The target is acyl carrier protein from Nostoc.

Target sequence: MELENLQIDSTLKISEVLKTKVTVAEIQAWLISYLASALEIASDEIDVTLPLHSYGLDSSAAVSLTGDLGDFLECQLEPDLLIDYPTIEALAQHLGDIEEITL

Starting nanobody, numbered sequentially along the chain: EVQLVESGGGVVQPGGSLRLSCAASGSIILFNRIYWYRQAAGIERELIATITGLGNTEYVDSVKGRFTISRDNSENTMYLQMNSLRAEDTGLYYCAATPSFFGQRHDYWGQGTLVTVSS

Predicted structure:
């Protein structure tokens, strides 16, 4: 029952696991797949230059997206990142320029 | 939904090697955690290796240094390279995955592939 968070923390040797620099391309591919899945459309219909809100994502979806993206990047992300970086292109570029996302 | 199918199991002598594959029927890019489990007869299923979406790996002590987990998102396939096999490694090997999607955890499991280590 109490295996979820403690197992992840106890099995991950954060200090010994080198944080792999994730590329802009990897973040962008993840975001495209996520948005395409959420909208139930093909990935090639996703335009990385359009604001995310133009796809009709509500605030609950935005919180989920940043939470799930943080899980992928193995860090915590604030949902207000989408205010400053409102497109897939801008968000992926910003996160890909950071060598270590906040631990 | 995505289906996972393991392959590569077989009979091998102690000290030998096997490479297990886990083919997914769809994209694995949203699988933020992928696992290999094994189950010997009469024993509960045991987590032995994990790999994250960024490629960070973890192993239980009994396989560390002998087994290597990997993933190839472009081929939608995960792997377990098993070297220096021992009789104790005999069992049914399962791949499993937990995608991150809207905060929901949804586990996918394969059917398993049998590894027998015997002389």
């Amino acid at each position: 029952m109490e295996l979820e968070n403690l197992q992840i923390d106890s099995t991950l040797k954060i200090s010994e696991v080198l944080k792999t620099k994730v590329t802009v391309a990897e973040i962008q591919a993840w975001l495209i797949s996520y948005l395409a899945s959420a909208l139930e459309i093909a990935s090639d219909e996703i335009d990385v230059t359009l604001p995310l809100h133009s796809y009709g994502l509500d605030s609950s979806a935005a919180v989920s997206l940043t939470g799930d993206l943080g899980d992928f990047l193995e860090c915590q992300l604030e949902p207000d990142l989408l205010i400053d970086y409102p497109t897939i292109e801008a968000l992926a570029q910003h996160l890909g320029d950071i060598e270590e996302i906040t631990l | 939904e995505v289906q996972l199918v393991e392959s590569g199991g077989g009979v091998v002598q102690p000290g030998g090697s096997l490479r297990l594959s886990c083919a997914a029927s769809g994209s694995i890019i949203l699988f933020n955690r992928i696992y290999w489990y094994r189950q010997a007869a009469g024993i509960e299923r045991e987590l032995i290796a994990t790999i994250t979406g960024l490629g960070n790996t973890e192993y239980v002590d009994s396989v560390k240094g002998r087994f290597t987990i990997s993933r190839d998102n472009s081929e939608n396939t995960m792997y377990l390279q098993m070297n220096s096999l021992r009789a104790e490694d005999t069992g049914l090997y399962y791949c499993a995955a937990t995608p991150s999607f809207f905060g929901q955890r949804h586990d996918y499991w394969g059917q398993g592939t049998l590894v027998t280590v015997s002389s």

All structures and outcomes described here were computed by a predictive model, and none was measured.

## Leu54Phe

Leu54Phe, in the nanobody's CDR2, was predicted to bind far worse than the starting design, which remained the parent sequence. The leucine had rested against target Val22, Phe72, Leu73 and Glu74, and with phenylalanine there, the complex could not be modelled reliably. Both side chains are hydrophobic, so the ring's size or shape was probably the difficulty.

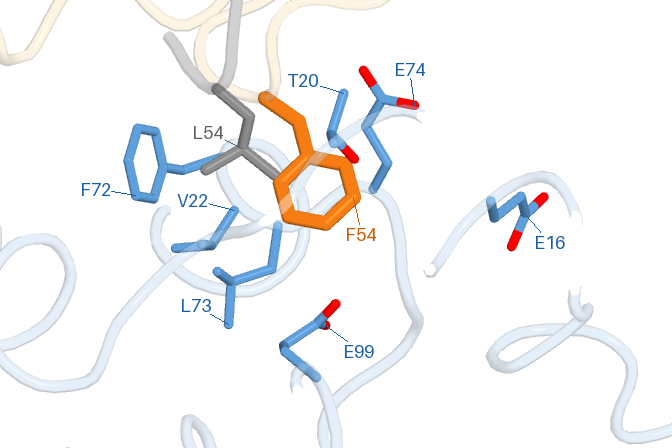
Leu54Phe, with the old side chain in gray, the new one in orange, and target residues including Val22, Phe72, Leu73 and Glu74 in blue. Throughout, dashed lines are the polar contacts of just the one model drawn; the text follows the consensus of the predictions, so the two can differ.

## Phe101Pro

The calculation strongly disfavored Phe101Pro, in CDR3. The aromatic ring had covered a helical patch formed by target Tyr34, Ser37 and Ala38, and the variant had no dependable binding mode. Proline removes most of that nonpolar surface and constrains the backbone, and either could have mattered.

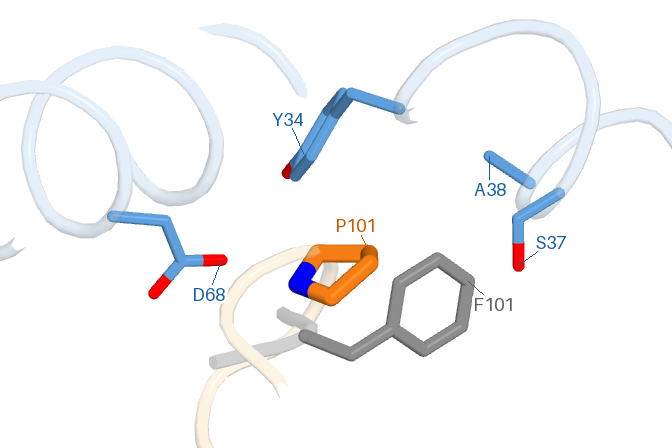
Phe101Pro beside target Tyr34, Ser37 and Ala38.

## Phe102Thr

Predicted affinity was lower with the CDR3 edit Phe102Thr. The phenylalanine had touched target Tyr34, Ala38, Ala61 and Ser64, while its backbone hydrogen-bonded to Tyr34 and Asp68. Threonine kept the Asp68 bond and added one to Ser64, but lost the packing and the Tyr34 bond. The nanobody shifted, and its Phe101 left target Ala38. The new polar contact apparently did not make up for a less well seated loop.

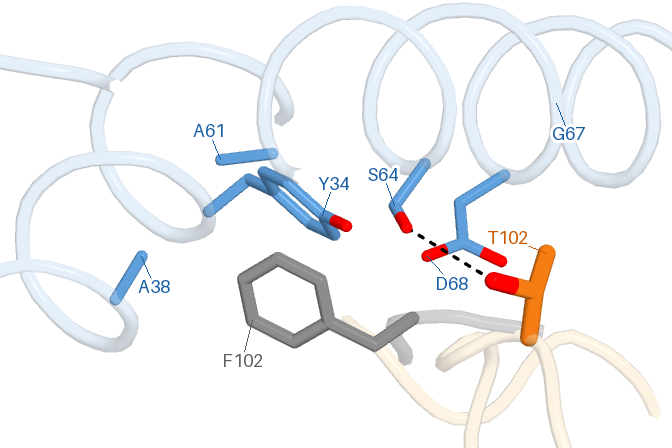
Phe102Thr with target Tyr34, Ala38, Ser64 and Asp68.

## Asn32Tyr/Leu54Phe/Phe102His

Asn32Tyr/Leu54Phe/Phe102His, one edit in each CDR, was predicted to bind much worse. In the parent sequence, Asn32 had hydrogen-bonded to target Trp30 and Asp71 and leaned on Phe72. No trustworthy complex emerged for comparison. Leu54Phe alone had been similarly damaging, so the other edits could not be judged.

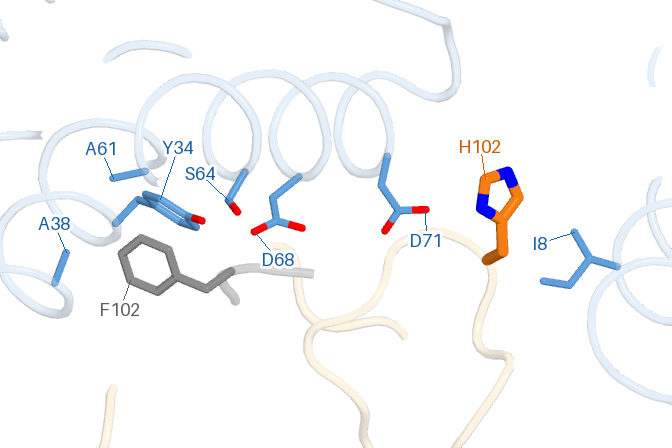
Phe102His near target Tyr34, Ala38 and Asp68, with the variant superimposed on the parent sequence's pose.

## Gly53Leu

With Gly53Leu in CDR2, predicted affinity fell sharply. Glycine had only grazed target Phe72, and the variant could not be placed with confidence. There may have been no room for a side chain, or the loop may have needed a backbone conformation that glycine adopts more easily.

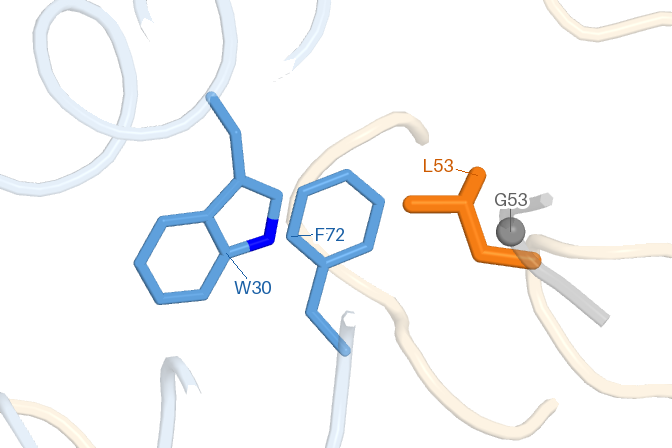
Gly53Leu next to target Trp30 and Phe72.

## Arg33Gln

The CDR1 edit Arg33Gln was disfavored by the calculation. Arginine had formed a salt bridge with target Asp71, whereas the shorter, neutral glutamine found no lasting partner. Neighboring nanobody Asn32 also lost its hydrogen bond to Asp71, suggesting that the charge pair had helped position this stretch of the loop.

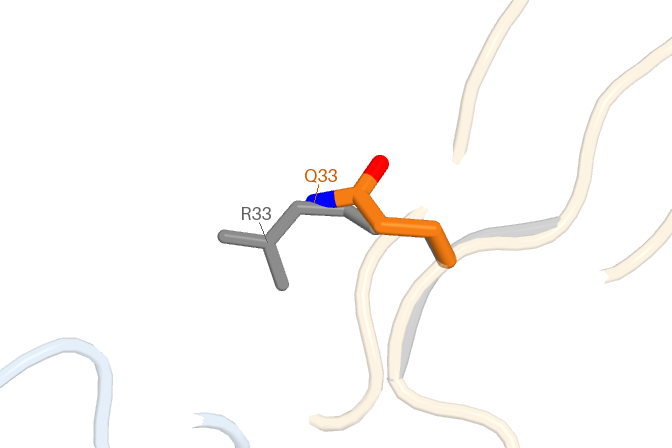
Arg33Gln, with the old binder overlaid on the new pose and no target residue near enough to draw.

## Asn56Ser

Asn56Ser, in CDR2, left predicted affinity about the same and was not carried forward. Serine hydrogen-bonded to target Glu74 just as asparagine had, so either small polar side chain seemed adequate for that carboxylate.

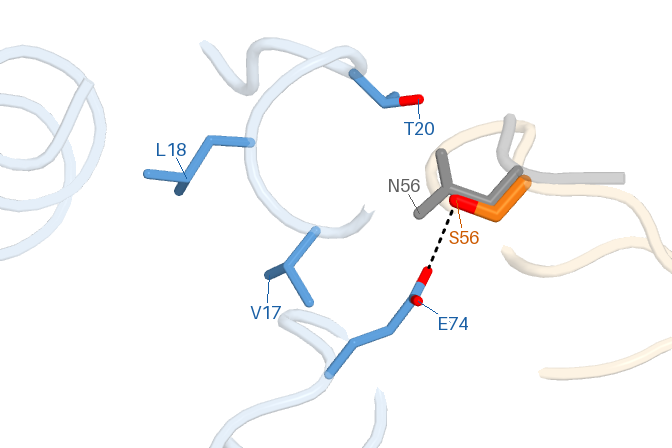
Asn56Ser with target Val17, Leu18, Thr20 and Glu74.

## Asn32Pro

The variant carrying Asn32Pro in CDR1 was predicted to bind far worse, and its position on the target was uncertain. Proline cannot reproduce asparagine's hydrogen bonds to target Trp30 and Asp71. It also lacks a backbone NH and restricts the chain, so a distorted CDR1 was a plausible cause.

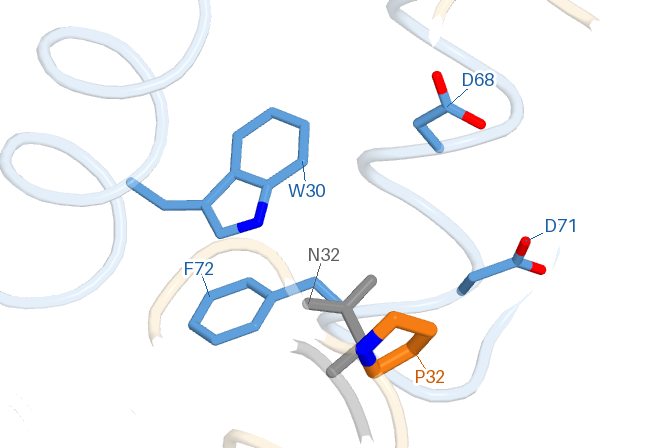
Asn32Pro among target Trp30, Asp68, Asp71 and Phe72.

## Leu54Phe/Asn56Thr/Glu58Lys

Combining Leu54Phe/Asn56Thr/Glu58Lys in CDR2 gave much lower predicted affinity. Nanobody Leu54 and Asn56 had both met target Glu74, while Glu58 had no persistent contact. The variant yielded no reliable interface, and because Leu54Phe could account for that by itself, little was learned about the threonine or the charge reversal.

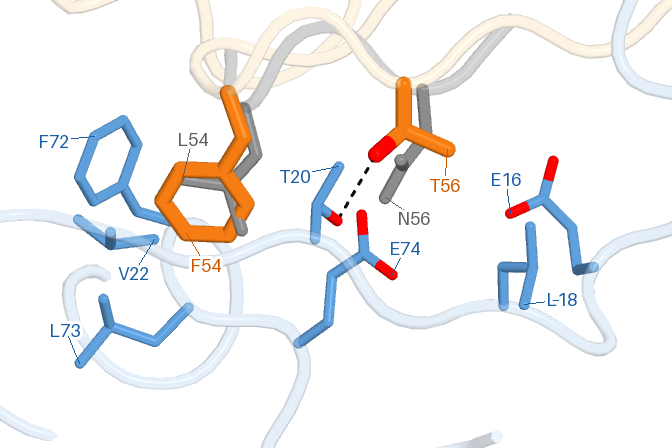
Leu54Phe and Asn56Thr near target Val22, Phe72, Leu73 and Glu74.

## Ile29Ser

Ile29Ser, in CDR1, was heavily disfavored by the calculation. Isoleucine had lain against target Ala29 and Trp30, and without it no convincing arrangement was found. A small hydroxyl-bearing side chain was presumably a poor cover for this nonpolar helix surface.

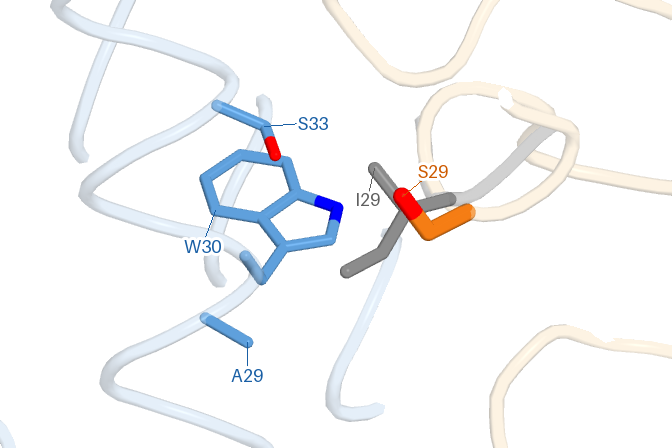
Ile29Ser beside target Ala29, Trp30 and Ser33, with the variant overlaid on the parent sequence's pose.

## Leu30Met/Leu54Phe/Phe102Ser

Predicted binding was far worse for Leu30Met/Leu54Phe/Phe102Ser. The edits altered hydrophobic contacts in every CDR, including that of nanobody Leu30 with target Trp30, Ser33 and Tyr34. The resulting model was too uncertain to interpret, and Leu54Phe again obscured whatever its companions did.

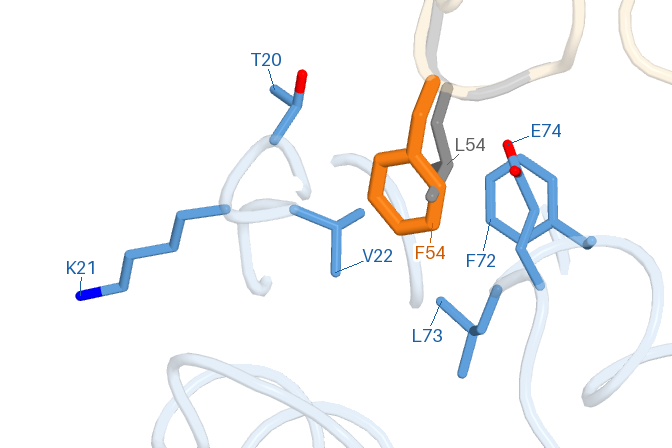
Leu54Phe near target Val22, Phe72 and Leu73, with the variant placed on the parent sequence's pose.

## Ile29Leu/Arg33Lys/Gly53His

The calculation strongly disfavored Ile29Leu/Arg33Lys/Gly53His and gave no credible complex. The CDR1 edits conserved the hydrophobicity facing target Trp30 and the charge facing target Asp71, while histidine added bulk to CDR2 near target Phe72. The Gly53Leu result made histidine a reasonable suspect, but its effect was not isolated.

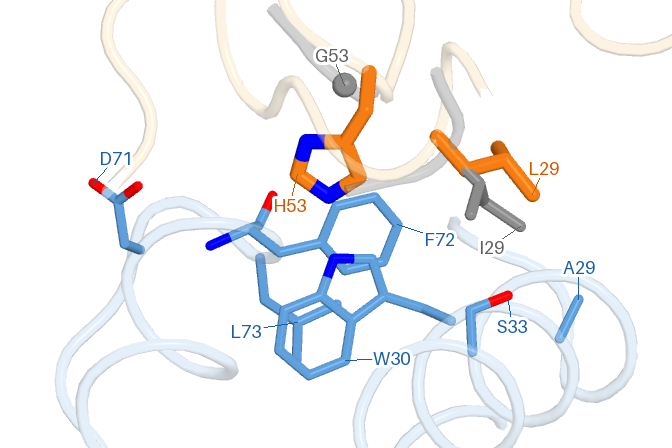
Ile29Leu and Gly53His with target Ala29, Trp30 and Phe72, the variant superimposed on the parent sequence's pose.

## Leu30Ile

Leu30Ile, in CDR1, was predicted to bind better, and this variant became the parent sequence. Isoleucine met the same target residues as leucine, Trp30, Ser33 and Tyr34, but the nanobody moved. Its Ile29 gained contact with target Ser33, and its Phe102 reached target Leu57 while giving up packing against Ser64 and the backbone bond to Asp68. Branching closer to the backbone may have fitted the helix better, although the mixed gains and losses did not establish a cause.

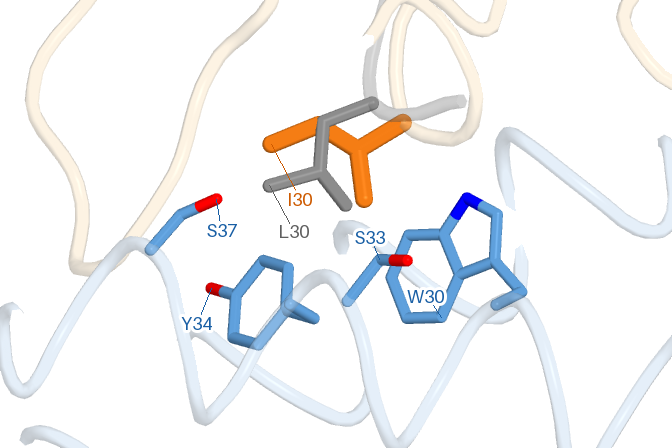
Leu30Ile against target Trp30, Ser33, Tyr34 and Ser37.

## Thr98Ser

Predicted affinity was essentially unchanged by Thr98Ser, in CDR3, and the parent sequence kept its threonine. That residue had merely brushed target Leu3, and serine made no consistent contact, so the missing methyl group appeared to matter little.

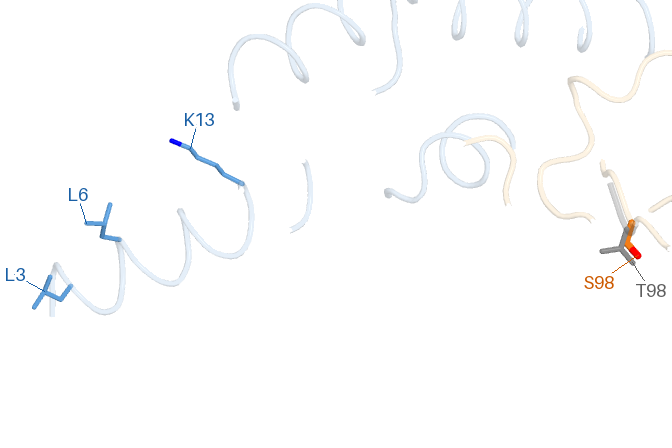
Thr98Ser with target Leu3, Leu6 and Lys13.

## Thr98Ser/Pro99Val/Phe102Leu

Thr98Ser/Pro99Val/Phe102Leu gave much higher predicted affinity, and all three CDR3 edits entered the parent sequence. Neither Ser98 nor Val99 engaged the target steadily, nor had Pro99. Leu102 lacked the ring's packing but retained the backbone bond to target Tyr34 and restored the one to Asp68. As the nanobody shifted, its Ser100 settled against target Asp68 and Asp71 and hydrogen-bonded to the latter, while its Asn32 lost bonds to target Trp30, Asp68 and Asp71.

Replacing the proline or the ring may have let CDR3 sit better against the acidic helix. Thr98Ser had been neutral alone, but the contributions within this combination could not be separated.

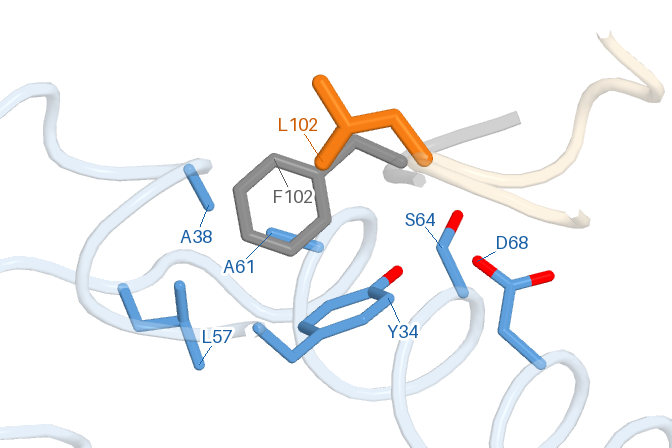
Phe102Leu among target Tyr34, Ala38, Leu57, Ala61 and Asp68.

## Ile30Phe

Ile30Phe, in CDR1, was predicted to bind worse, so isoleucine stayed. The ring preserved the contacts with target Trp30, Ser33 and Tyr34 and extended to Ser37. Those contacts did not explain the decline, though a bulky, flat side chain may have fitted less comfortably despite touching more of the helix.

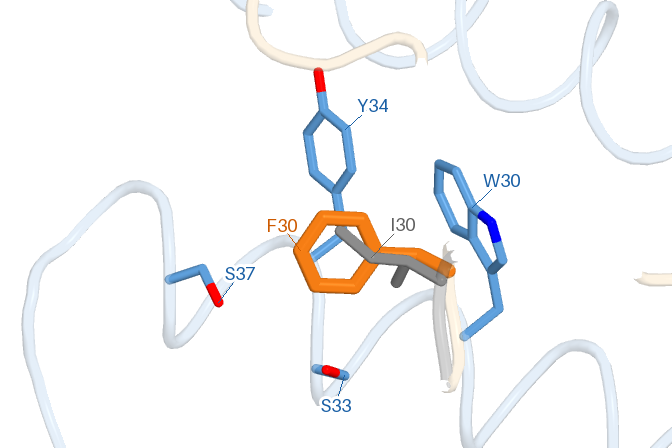
Ile30Phe beside target Trp30, Ser33, Tyr34 and Ser37.

## Ser100Lys

The calculation was largely indifferent to Ser100Lys, in CDR3, and the edit was not kept. Lysine still lay against target Asp68 and replaced serine's hydrogen bond to Asp71 with salt bridges to both aspartates. The cost of desolvating charges and ordering a long side chain may have offset the attraction.

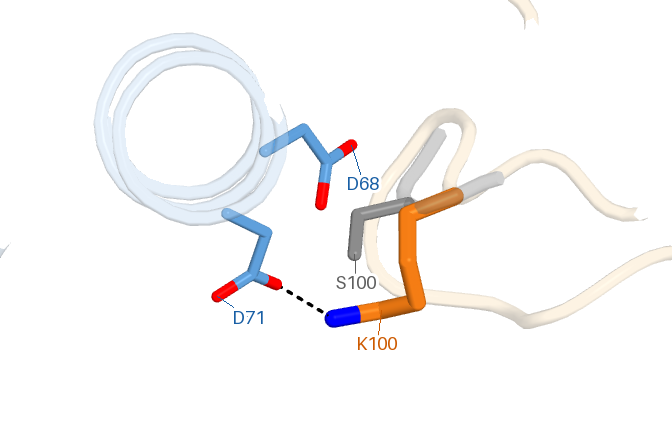
Ser100Lys with target Asp68 and Asp71.

## Phe101Leu

Phe101Leu, in CDR3, lowered predicted affinity greatly, leaving the parent sequence unchanged. Leucine still touched target Tyr34 and Ser37 but no longer Ala38, and nanobody Ser100 lost its hold on target Asp71. Nanobody Leu102 picked up the Ala38 contact, and Thr52 and Asn56 gained hydrogen bonds to target Glu74, without making up the difference. Together with Phe101Pro, this suggested that the site needed the ring's breadth as well as its hydrophobicity.

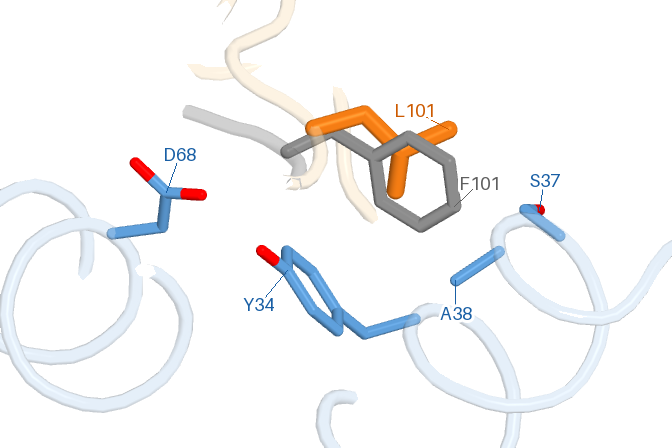
Phe101Leu next to target Tyr34, Ser37, Ala38 and Asp68.

## The final design and what the predictions favored

The best design carried Leu30Ile/Thr98Ser/Pro99Val/Phe102Leu and was predicted to bind far better than the starting nanobody.

Final sequence: EVQLVESGGGVVQPGGSLRLSCAASGSIIIFNRIYWYRQAAGIERELIATITGLGNTEYVDSVKGRFTISRDNSENTMYLQMNSLRAEDTGLYYCAASVSFLGQRHDYWGQGTLVTVSS

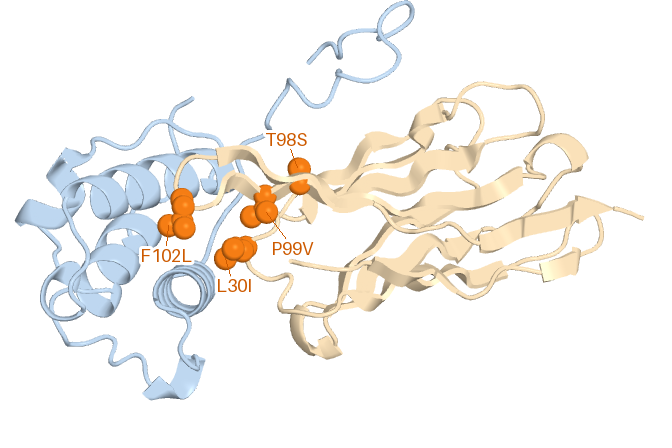
The final complex, with the target in pale blue, the binder in pale orange, and side chains that differ from the start as orange spheres.

The predictions favored closely fitted hydrophobic side chains along the target helix from Ala29 to Ala38. On the binder, that meant isoleucine over serine at 29, isoleucine over leucine or phenylalanine at 30, and an aromatic ring at 101. Binder Ser27 added a hydrogen bond to target Ser33. At the patch around target Phe72 and Leu73, the preference was for binder Leu54 with glycine beside it.

Target Asp68 and Asp71 called for polar partners. Binder Arg33 was preferred to glutamine in the starting pose, but the final interface met these aspartates through Ser100 and the backbone of Leu102 and Gly103, with the Leu102 backbone also bonding to target Tyr34. Lysine at binder position 100 offered no predicted advantage, and Val99 and Leu102 were supported only as part of a combination.

The binder edits to avoid, according to the predictions, were added bulk at 30, 53 or 54, proline at 32, small polar residues at 29 or 102, and loss of the ring at 101.